# Design review: a nanobody against a Natrialba cupin

Target, a cupin from Natrialba (possibly one domain of the protein): MSYRKVNYEEVDQVSSAMHVLSDPLETEQVGVTVARCDPDWKSKPHDHTDNDHEEVYVLIEGEATVVVDDDPVAMEAGDALWIPPESTRQIRNGDTESAFVLVSAPSLRDDDGDGNGDSDGDGNGSGNGDWLLSGFAG

Starting nanobody: DVQLQASGGGSVQAGGSLRLSCVASQNDFEDYSYGWYRQVPGSQRERVALIGNKKAEYAGSVEGRFTISRDNAKNSIYLQMNNLKPEDSAVYYCRASLVNIYWGQGTQVTVSS

Co-folded model of the target and the binder:
């Protein structure tokens, strides 16, 4: 098997909007989800501090606001927003339907990734992200 | 973030049954998609069963023998495995996903002929 293909409309939704593509695609590290957002829909605010994942939100249809650490960021179709693991984020849809592609992956760099392992005072927090990235040369 | 604790593995003879359980630690349990995956040494993890809001999906090799279910009141996902075969022997992992992917620790299932 050299590839997998799925249409998000074939994937059952969760969270009232989310079609999780990573499941049928069987990805190991990359999370990919299509969110089709009804008018006035809001995601739950959350962060990813515990698993140290970065995210990119790409708005592909319509308009929406993404609130990052209480800062409202206006989005129109074509915009992409990078969100670090520690930031709280929430999608706030407007009065028309919108659609996002949401992408996540483990961060390649943490606080002890600058080439000096001796200065790491807390090794436990970076262990999960490091083992997930050991297969990438990039 | 989601922390997952899998249990229920063990040894059983072919034709027997086991039920795996996975308890999620978060209070927003119902917002996630869940699945069971399995891995034998030297192979990649393979999908066994998935469950979203309404619909379950199964790998062809287990369809008709395995049933995935979720209990939102107990923050738990289950895999009922019936008519087990030696080729079902593997480490089984539960997984939660929304945008990020979260893995539980594995539980060993061994089916002897």
């Amino acid at each position: 098997m050299s590839y997998r293909k799925v249409n998000y409309e074939e994937v059952d939704q969760v969270s009232s909007a989310m079609h999780v593509l990573s499941d049928p695609l069987e990805t190991e590290q990359v999370g990919v989800t299509v969110a089709r957002c009804d008018p006035d829909w809001k995601s739950k605010p959350h962060d990813h501090t515990d698993n140290d994942h970065e995210e990119v939100y790409v708005l592909i249809e319509g308009e929406a606001t993404v609130v990052v650490d209480d800062d409202p960021v206006a989005m129109e179709a074509g915009d992409a927003l990078w969100i670090p693991p520690e930031s709280t984020r929430q999608i706030r849809n407007g009065d028309t339907e919108s659609a996002f592609v949401l992408v996540s992956a483990p961060s390649l760099r943490d606080d002890d990734g600058d080439g000096n392992g001796d200065s790491d005072g807390d090794g436990n927090g970076s262990g999960n992200g490091d083992w997930l990235l050991s297969g990438f040369a990039g | 973030d989601v922390q997952l604790q899998a249990s229920g593995g063990g040894s059983v003879q072919a034709g027997g049954s086991l039920r795996l359980s996975c308890v999620a630690s978060q209070n927003d349990f119902e917002d996630y998609s869940y699945g069971w995956y399995r891995q034998v040494p030297g192979s990649q993890r393979e999908r066994v069963a998935l469950i979203g809001n309404k619909k379950a999906e199964y790998a062809g090799s287990v369809e008709g023998r395995f049933t995935i279910s979720r209990d939102n009141a107990k923050n738990s996902i289950y895999l009922q495995m019936n008519n087990l075969k030696p080729e079902d022997s593997a480490v089984y992992y539960c997984r939660a996903s929304l945008v990020n992917i979260y893995w539980g620790q594995g539980t060993q299932v061994t089916v002897s002929s």

The site spans target strands bearing Met18, Glu55, Tyr57, Leu102 and Ser104, a helical stretch with Ser22 and Asp23, and loops rich in acidic residues. The nanobody sets CDR3 against the strands and helix, CDR2 beside target Asp12, and CDR1 near target Val20 and Lys44. Numbering is sequential along each chain and follows no antibody scheme.

Every structure and outcome here is computed, and none is measured. Each mutant is built on and compared with the current lead, initially the starting nanobody.

## Tyrosine 32 to asparagine, tyrosine 102 to methionine

Replacing these tyrosines in CDR1 and CDR3 is predicted to be very harmful. Binder Tyr32 only grazes target Val14, as Tyr102 does target His48 and Asn51, yet the mutant cannot be placed reliably. Such light contacts do not explain the loss.

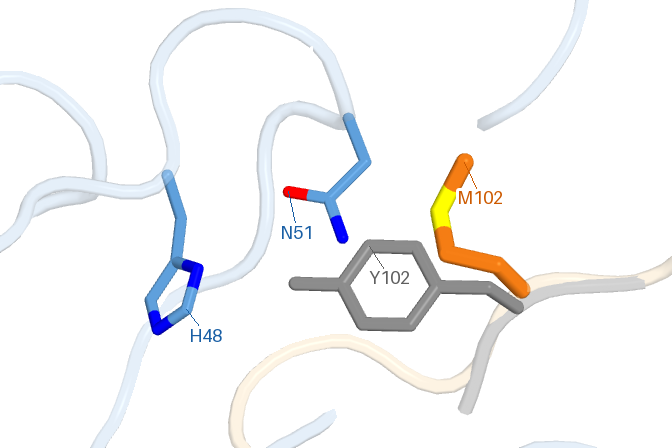
Tyrosine 102 to methionine, overlaid on the lead's pose, with the old side chain gray, the new one orange, and target His48 and Asn51 blue. Here and below, any dashes link polar atoms that lie close in one sampled model; the description keeps to bonds found in a majority of the models.

## Aspartate 28 to serine, glycine 52 to asparagine, isoleucine 101 to aspartate

With one mutation in each CDR, the predicted effect is severely harmful. Binder Asp28 and Gly52 make little contact, while Ile101 rests against target Ser22. The mutant has no dependable pose. Swapping a hydrophobic group for a carboxylate near an acidic surface may contribute, but the three effects cannot be separated.

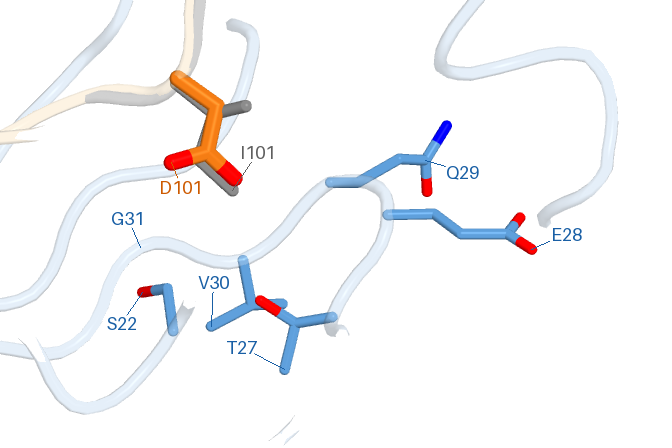
Isoleucine 101 to aspartate, overlaid on the lead's pose near target Ser22 and Thr27 through Gly31.

## Leucine 50 to phenylalanine, lysine 55 to arginine, valine 99 to phenylalanine

These three enlargements are predicted to be harmful together. In CDR2, Leu50 touches target Asp23 and Lys55 holds target Asp12; in CDR3, Val99 meets target Leu102 and Ser104. Crowding is plausible, though the mutant's position is too uncertain to show it.

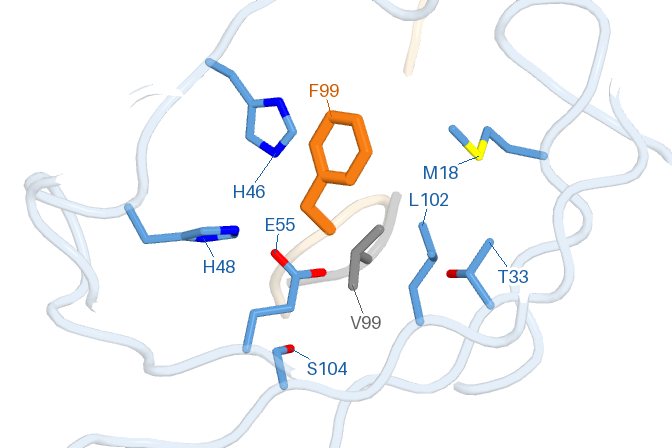
Valine 99 to phenylalanine among target Met18, His46, His48, Leu102 and Ser104.

## Tyrosine 32 to serine, arginine 95 to glutamate

This mutant's changes are predicted to be highly harmful. Arg95, in CDR3, forms a salt bridge with target Asp23 and hydrogen bonds to the backbone of target Ser22 and Thr27. Glutamate cannot donate those bonds and would probably repel the aspartate. No convincing pose emerges, and the CDR1 mutation may share the blame.

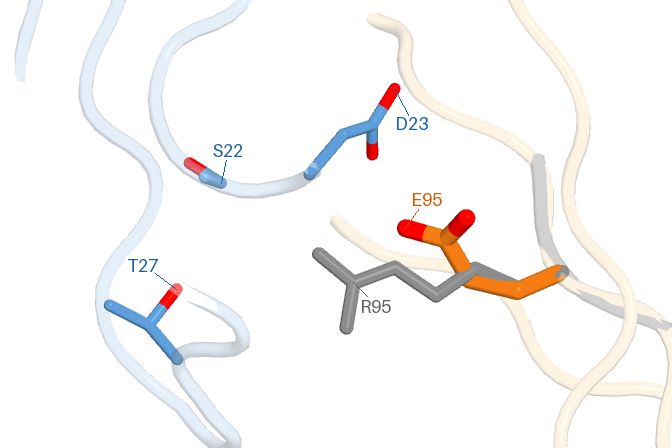
Arginine 95 to glutamate, overlaid on the lead's pose beside target Ser22, Asp23 and Thr27.

## Aspartate 31 to glycine, valine 99 to isoleucine

The pair is predicted to be harmless but no real advance, so it is not kept. Binder position 31, in CDR1, trades a salt bridge with target Lys44 for a backbone hydrogen bond to target Ser15. Binder Ile99 retains valine's contacts and also reaches target Glu55 and Tyr57. Gains and losses may cancel.

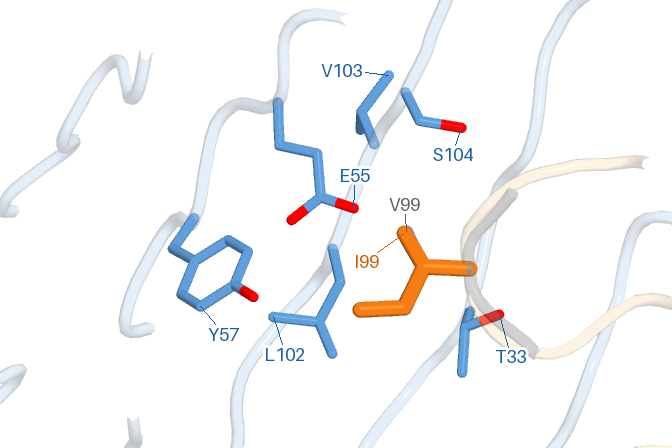
Valine 99 to isoleucine with target Glu55, Tyr57, Leu102 and Ser104.

## Isoleucine 101 to proline

On its own, this CDR3 mutation is predicted to be harmful. Isoleucine lies against target Ser22, whereas the proline mutant lacks a trustworthy placement. Proline's short reach and constrained backbone may both suit this position poorly.

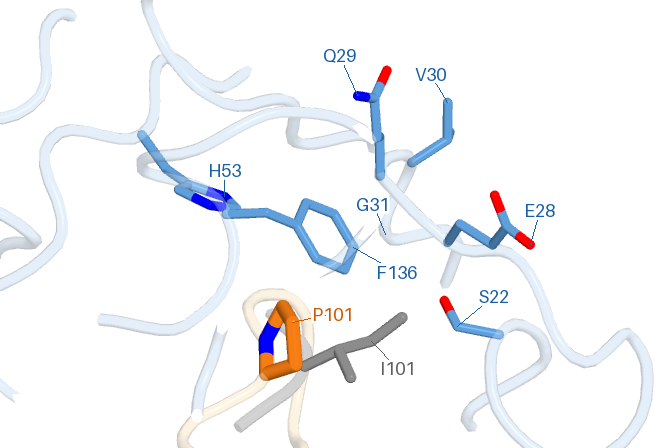
Isoleucine 101 to proline near target Ser22, Glu28 through Gly31, and His53.

## Arginine 95 to tryptophan, asparagine 100 to aspartate

Together these CDR3 mutations are predicted to be very harmful. Tryptophan cannot reproduce arginine's salt bridge to target Asp23, and aspartate adds negative charge where binder Asn100 hydrogen bonds to target His48, His53 and Ser104. Either could explain why the model settles on no clear pose. The starting nanobody remains the current lead.

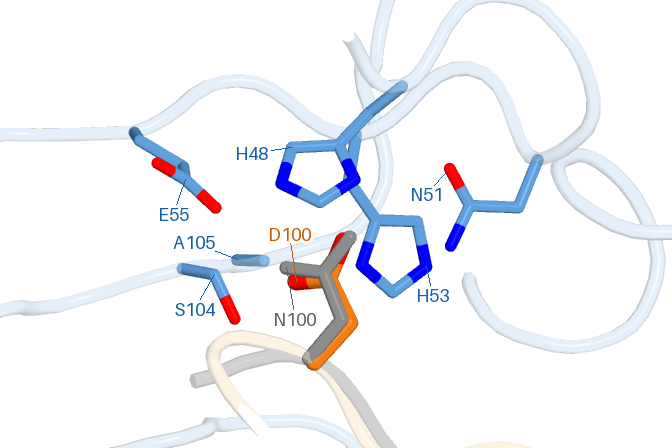
Asparagine 100 to aspartate, overlaid on the lead's pose among target His48, His53, Glu55 and Ser104.

## Leucine 50 to asparagine, lysine 54 to aspartate

This CDR2 pair is predicted to be helpful, and the mutant becomes the current lead. Binder Asn50 touches target Asp23 as leucine does, and a polar amide is plausibly a better neighbour for that carboxylate. Binder Asp54 keeps the backbone hydrogen bond to target Asp12, despite bringing like charges together.

Nearby, framework Tyr37 gains a hydrogen bond to target Asp23, and binder Asn53 adds contacts with target Gln13 and Val14. Framework Arg47 loses its salt bridge to target Glu26. The benefit may lie in this rearrangement, and neither mutation can be credited alone.

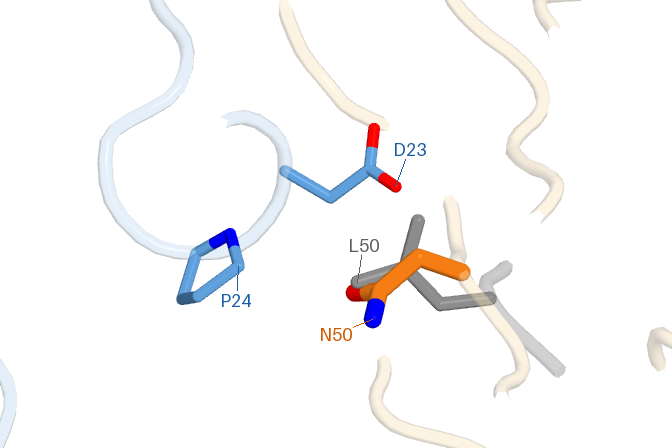
Leucine 50 to asparagine beside target Asp23 and Pro24.

## Isoleucine 101 to phenylalanine

An aromatic ring here is predicted to be helpful and is carried forward. Where isoleucine touches target Ser22 and Gly31, phenylalanine lies along target Glu28 through Gly31, and its backbone bonds to target Asn51. Binder Tyr37 and Tyr102 also gain contacts. Broader coverage of the loop seems to outweigh the loss of two hydrogen bonds, from binder Ser33 to target Asp23 and from binder Asn100 to target Ser104.

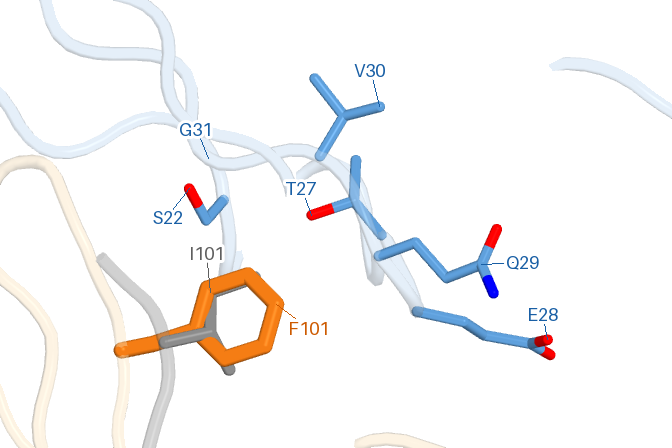
Isoleucine 101 to phenylalanine with target Ser22 and Thr27 through Gly31.

## Glutamate 57 to aspartate, valine 99 to isoleucine, asparagine 100 to glycine

The combination is predicted to be helpful, and all three mutations enter the current lead. Binder Ile99 extends valine's packing on target Glu55 and Leu102 to Tyr57, Val103 and Ser104, though it loses the backbone bond to that serine. Binder Gly100 gives up hydrogen bonds to target His48, Asn51 and His53, while CDR2 position 57 goes from marginal contact to none that persists.

Glycine may let its neighbours settle more closely, since binder Phe101 now reaches target Ser22, although its bond to target Asn51 disappears. No mutant tests that idea separately.

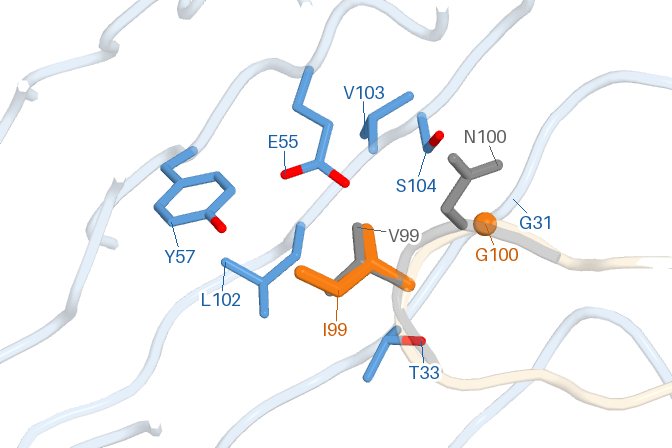
Valine 99 to isoleucine and asparagine 100 to glycine, with target Gly31, Glu55, Tyr57 and Leu102 through Ser104.

## Isoleucine 99 to phenylalanine

This single CDR3 mutation is predicted to be strongly harmful. The ring still touches target Leu102 but packs toward Met18, His46 and His48, abandoning target Glu55, Tyr57 and Val103. Binder Phe101 also leaves target Ser22. The ring appears too large for isoleucine's niche, and a restored backbone bond to target Ser104 does not compensate.

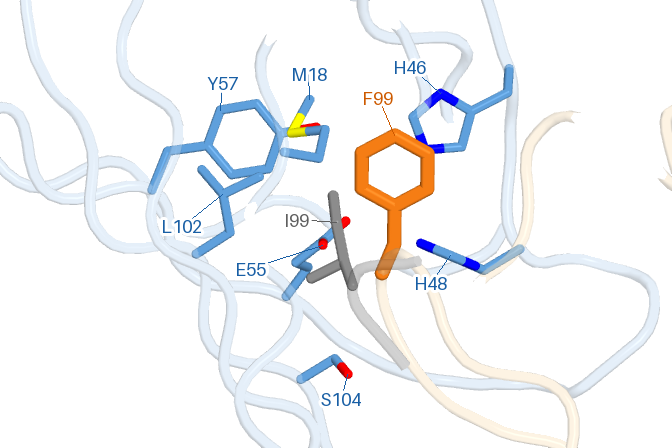
Isoleucine 99 to phenylalanine among target Met18, His46, His48, Glu55, Tyr57 and Leu102.

## Asparagine 53 to aspartate, phenylalanine 101 to asparagine

A harmful effect is predicted for this pair. In CDR2, Asp53 keeps most contacts but loses a side-chain hydrogen bond to the backbone of target Gln13. Binder Asn101 only skims the surface that phenylalanine covers around target Ser22 and Gly31. Both the missing donor and the missing ring could matter.

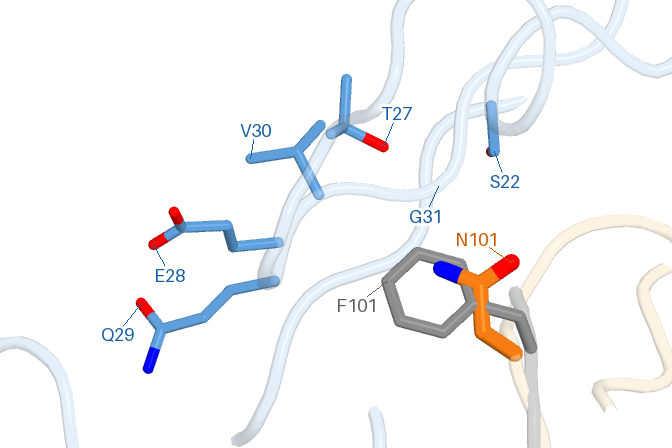
Phenylalanine 101 to asparagine beside target Ser22 and Thr27 through Gly31.

## Isoleucine 99 to proline

Proline at this CDR3 position is predicted to be harmful. It retains target Leu102 and Ser104 but no longer packs against Glu55, Tyr57 or Val103, suggesting an underfilled niche. Binder Phe101 also exchanges target Ser22 for Asn51 and His53, so the loop may shift.

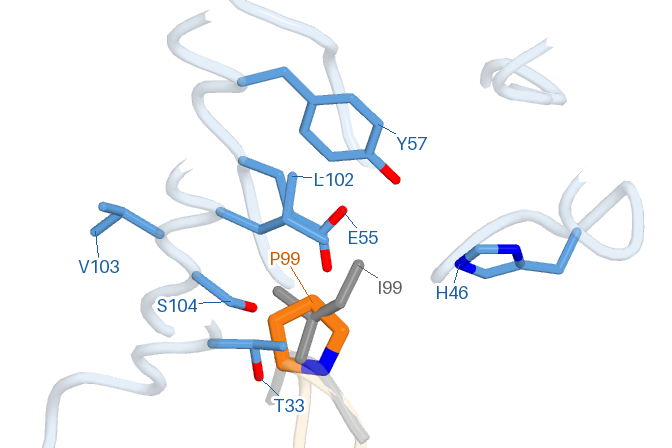
Isoleucine 99 to proline with target Glu55, Tyr57 and Leu102 through Ser104.

## Asparagine 50 to valine, arginine 95 to glutamine

These mutations in CDR2 and CDR3 are predicted to be very harmful. Binder Val50 still contacts target Asp23, but Gln95 hardly reaches it, and arginine's salt bridge and bonds to the target backbone vanish. Framework Tyr37 and Arg47 also stop packing on that aspartate. Losing arginine is the likelier cause, though it is not isolated.

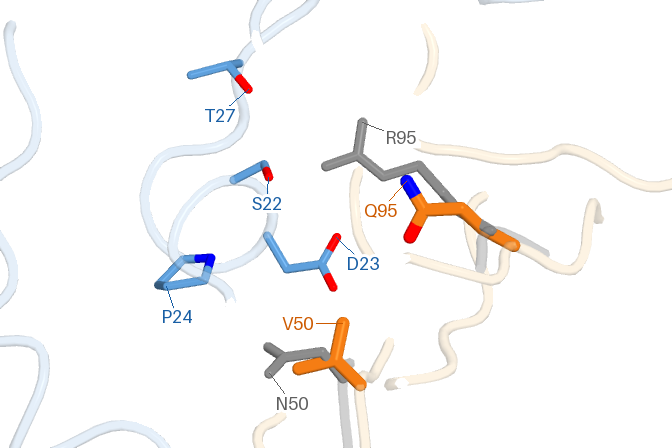
Arginine 95 to glutamine and asparagine 50 to valine, with target Ser22, Asp23, Pro24 and Thr27.

## Glycine 35 to isoleucine, asparagine 50 to aspartate, glycine 52 to tyrosine

The predicted effect of this CDR1 and CDR2 set is severely harmful. Binder Gly35 and Asn50 lie by target Asp23, and binder Gly52 brushes target Asp12 through Val14. Bulk in place of the glycines could clash, and the new carboxylate could repel target Asp23, but without a reliable pose both remain conjecture.

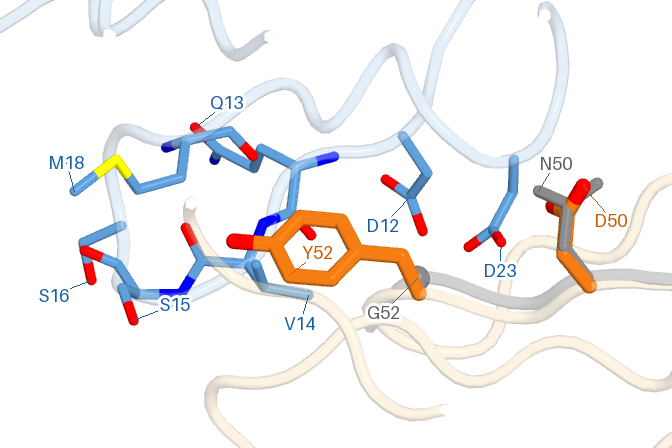
Glycine 52 to tyrosine and asparagine 50 to aspartate, overlaid on the lead's pose near target Asp12 through Ser16, Met18 and Asp23.

## The resulting design

The best design, predicted to be far better than the start, combines leucine 50 to asparagine, lysine 54 to aspartate, glutamate 57 to aspartate, valine 99 to isoleucine, asparagine 100 to glycine and isoleucine 101 to phenylalanine. Its interface is modelled with confidence.

Its sequence: DVQLQASGGGSVQAGGSLRLSCVASQNDFEDYSYGWYRQVPGSQRERVANIGNDKADYAGSVEGRFTISRDNAKNSIYLQMNNLKPEDSAVYYCRASLIGFYWGQGTQVTVSS

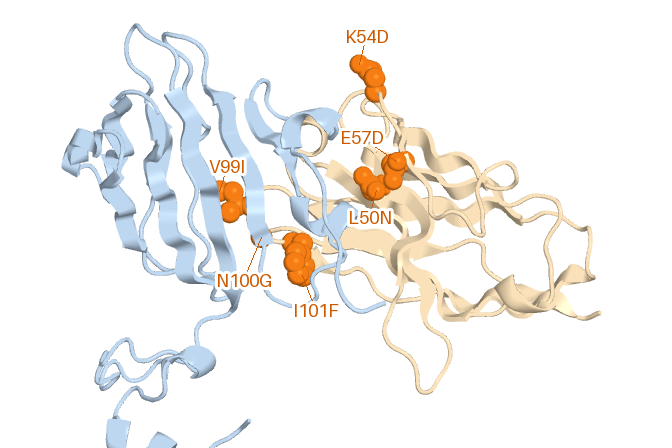
The whole final complex, with the target pale blue, the binder pale orange, and side chains that differ from the start as orange spheres.

## What this target wants from a binder

The predictions favor two hydrophobic CDR3 side chains of different shapes. Position 99 suits a medium, branched residue, valine or isoleucine, against target Leu102 and its neighbours; phenylalanine and proline each fare worse. Position 101 suits phenylalanine, spread between target Ser22 and the Glu28 to Gly31 loop. Proline is disfavored there, as are the combinations containing aspartate or asparagine. The side-chain hydrogen bonds of binder Asn100 appear dispensable.

Around target Asp23, the models favor a positive Arg95 on the binder, supported by Tyr37, Arg47 and a neutral, polar Asn50. Every mutant replacing Arg95 fares much worse, although each carries a second mutation.

Along target Asp12 to Val14, the favored arrangement uses backbone hydrogen bonds from binder residues 53 to 55, plus the amide of Asn53. Binder Tyr32 and Gly52 are best left alone despite their light contacts, a caution that rests only on combined mutants, all predicted to be very harmful.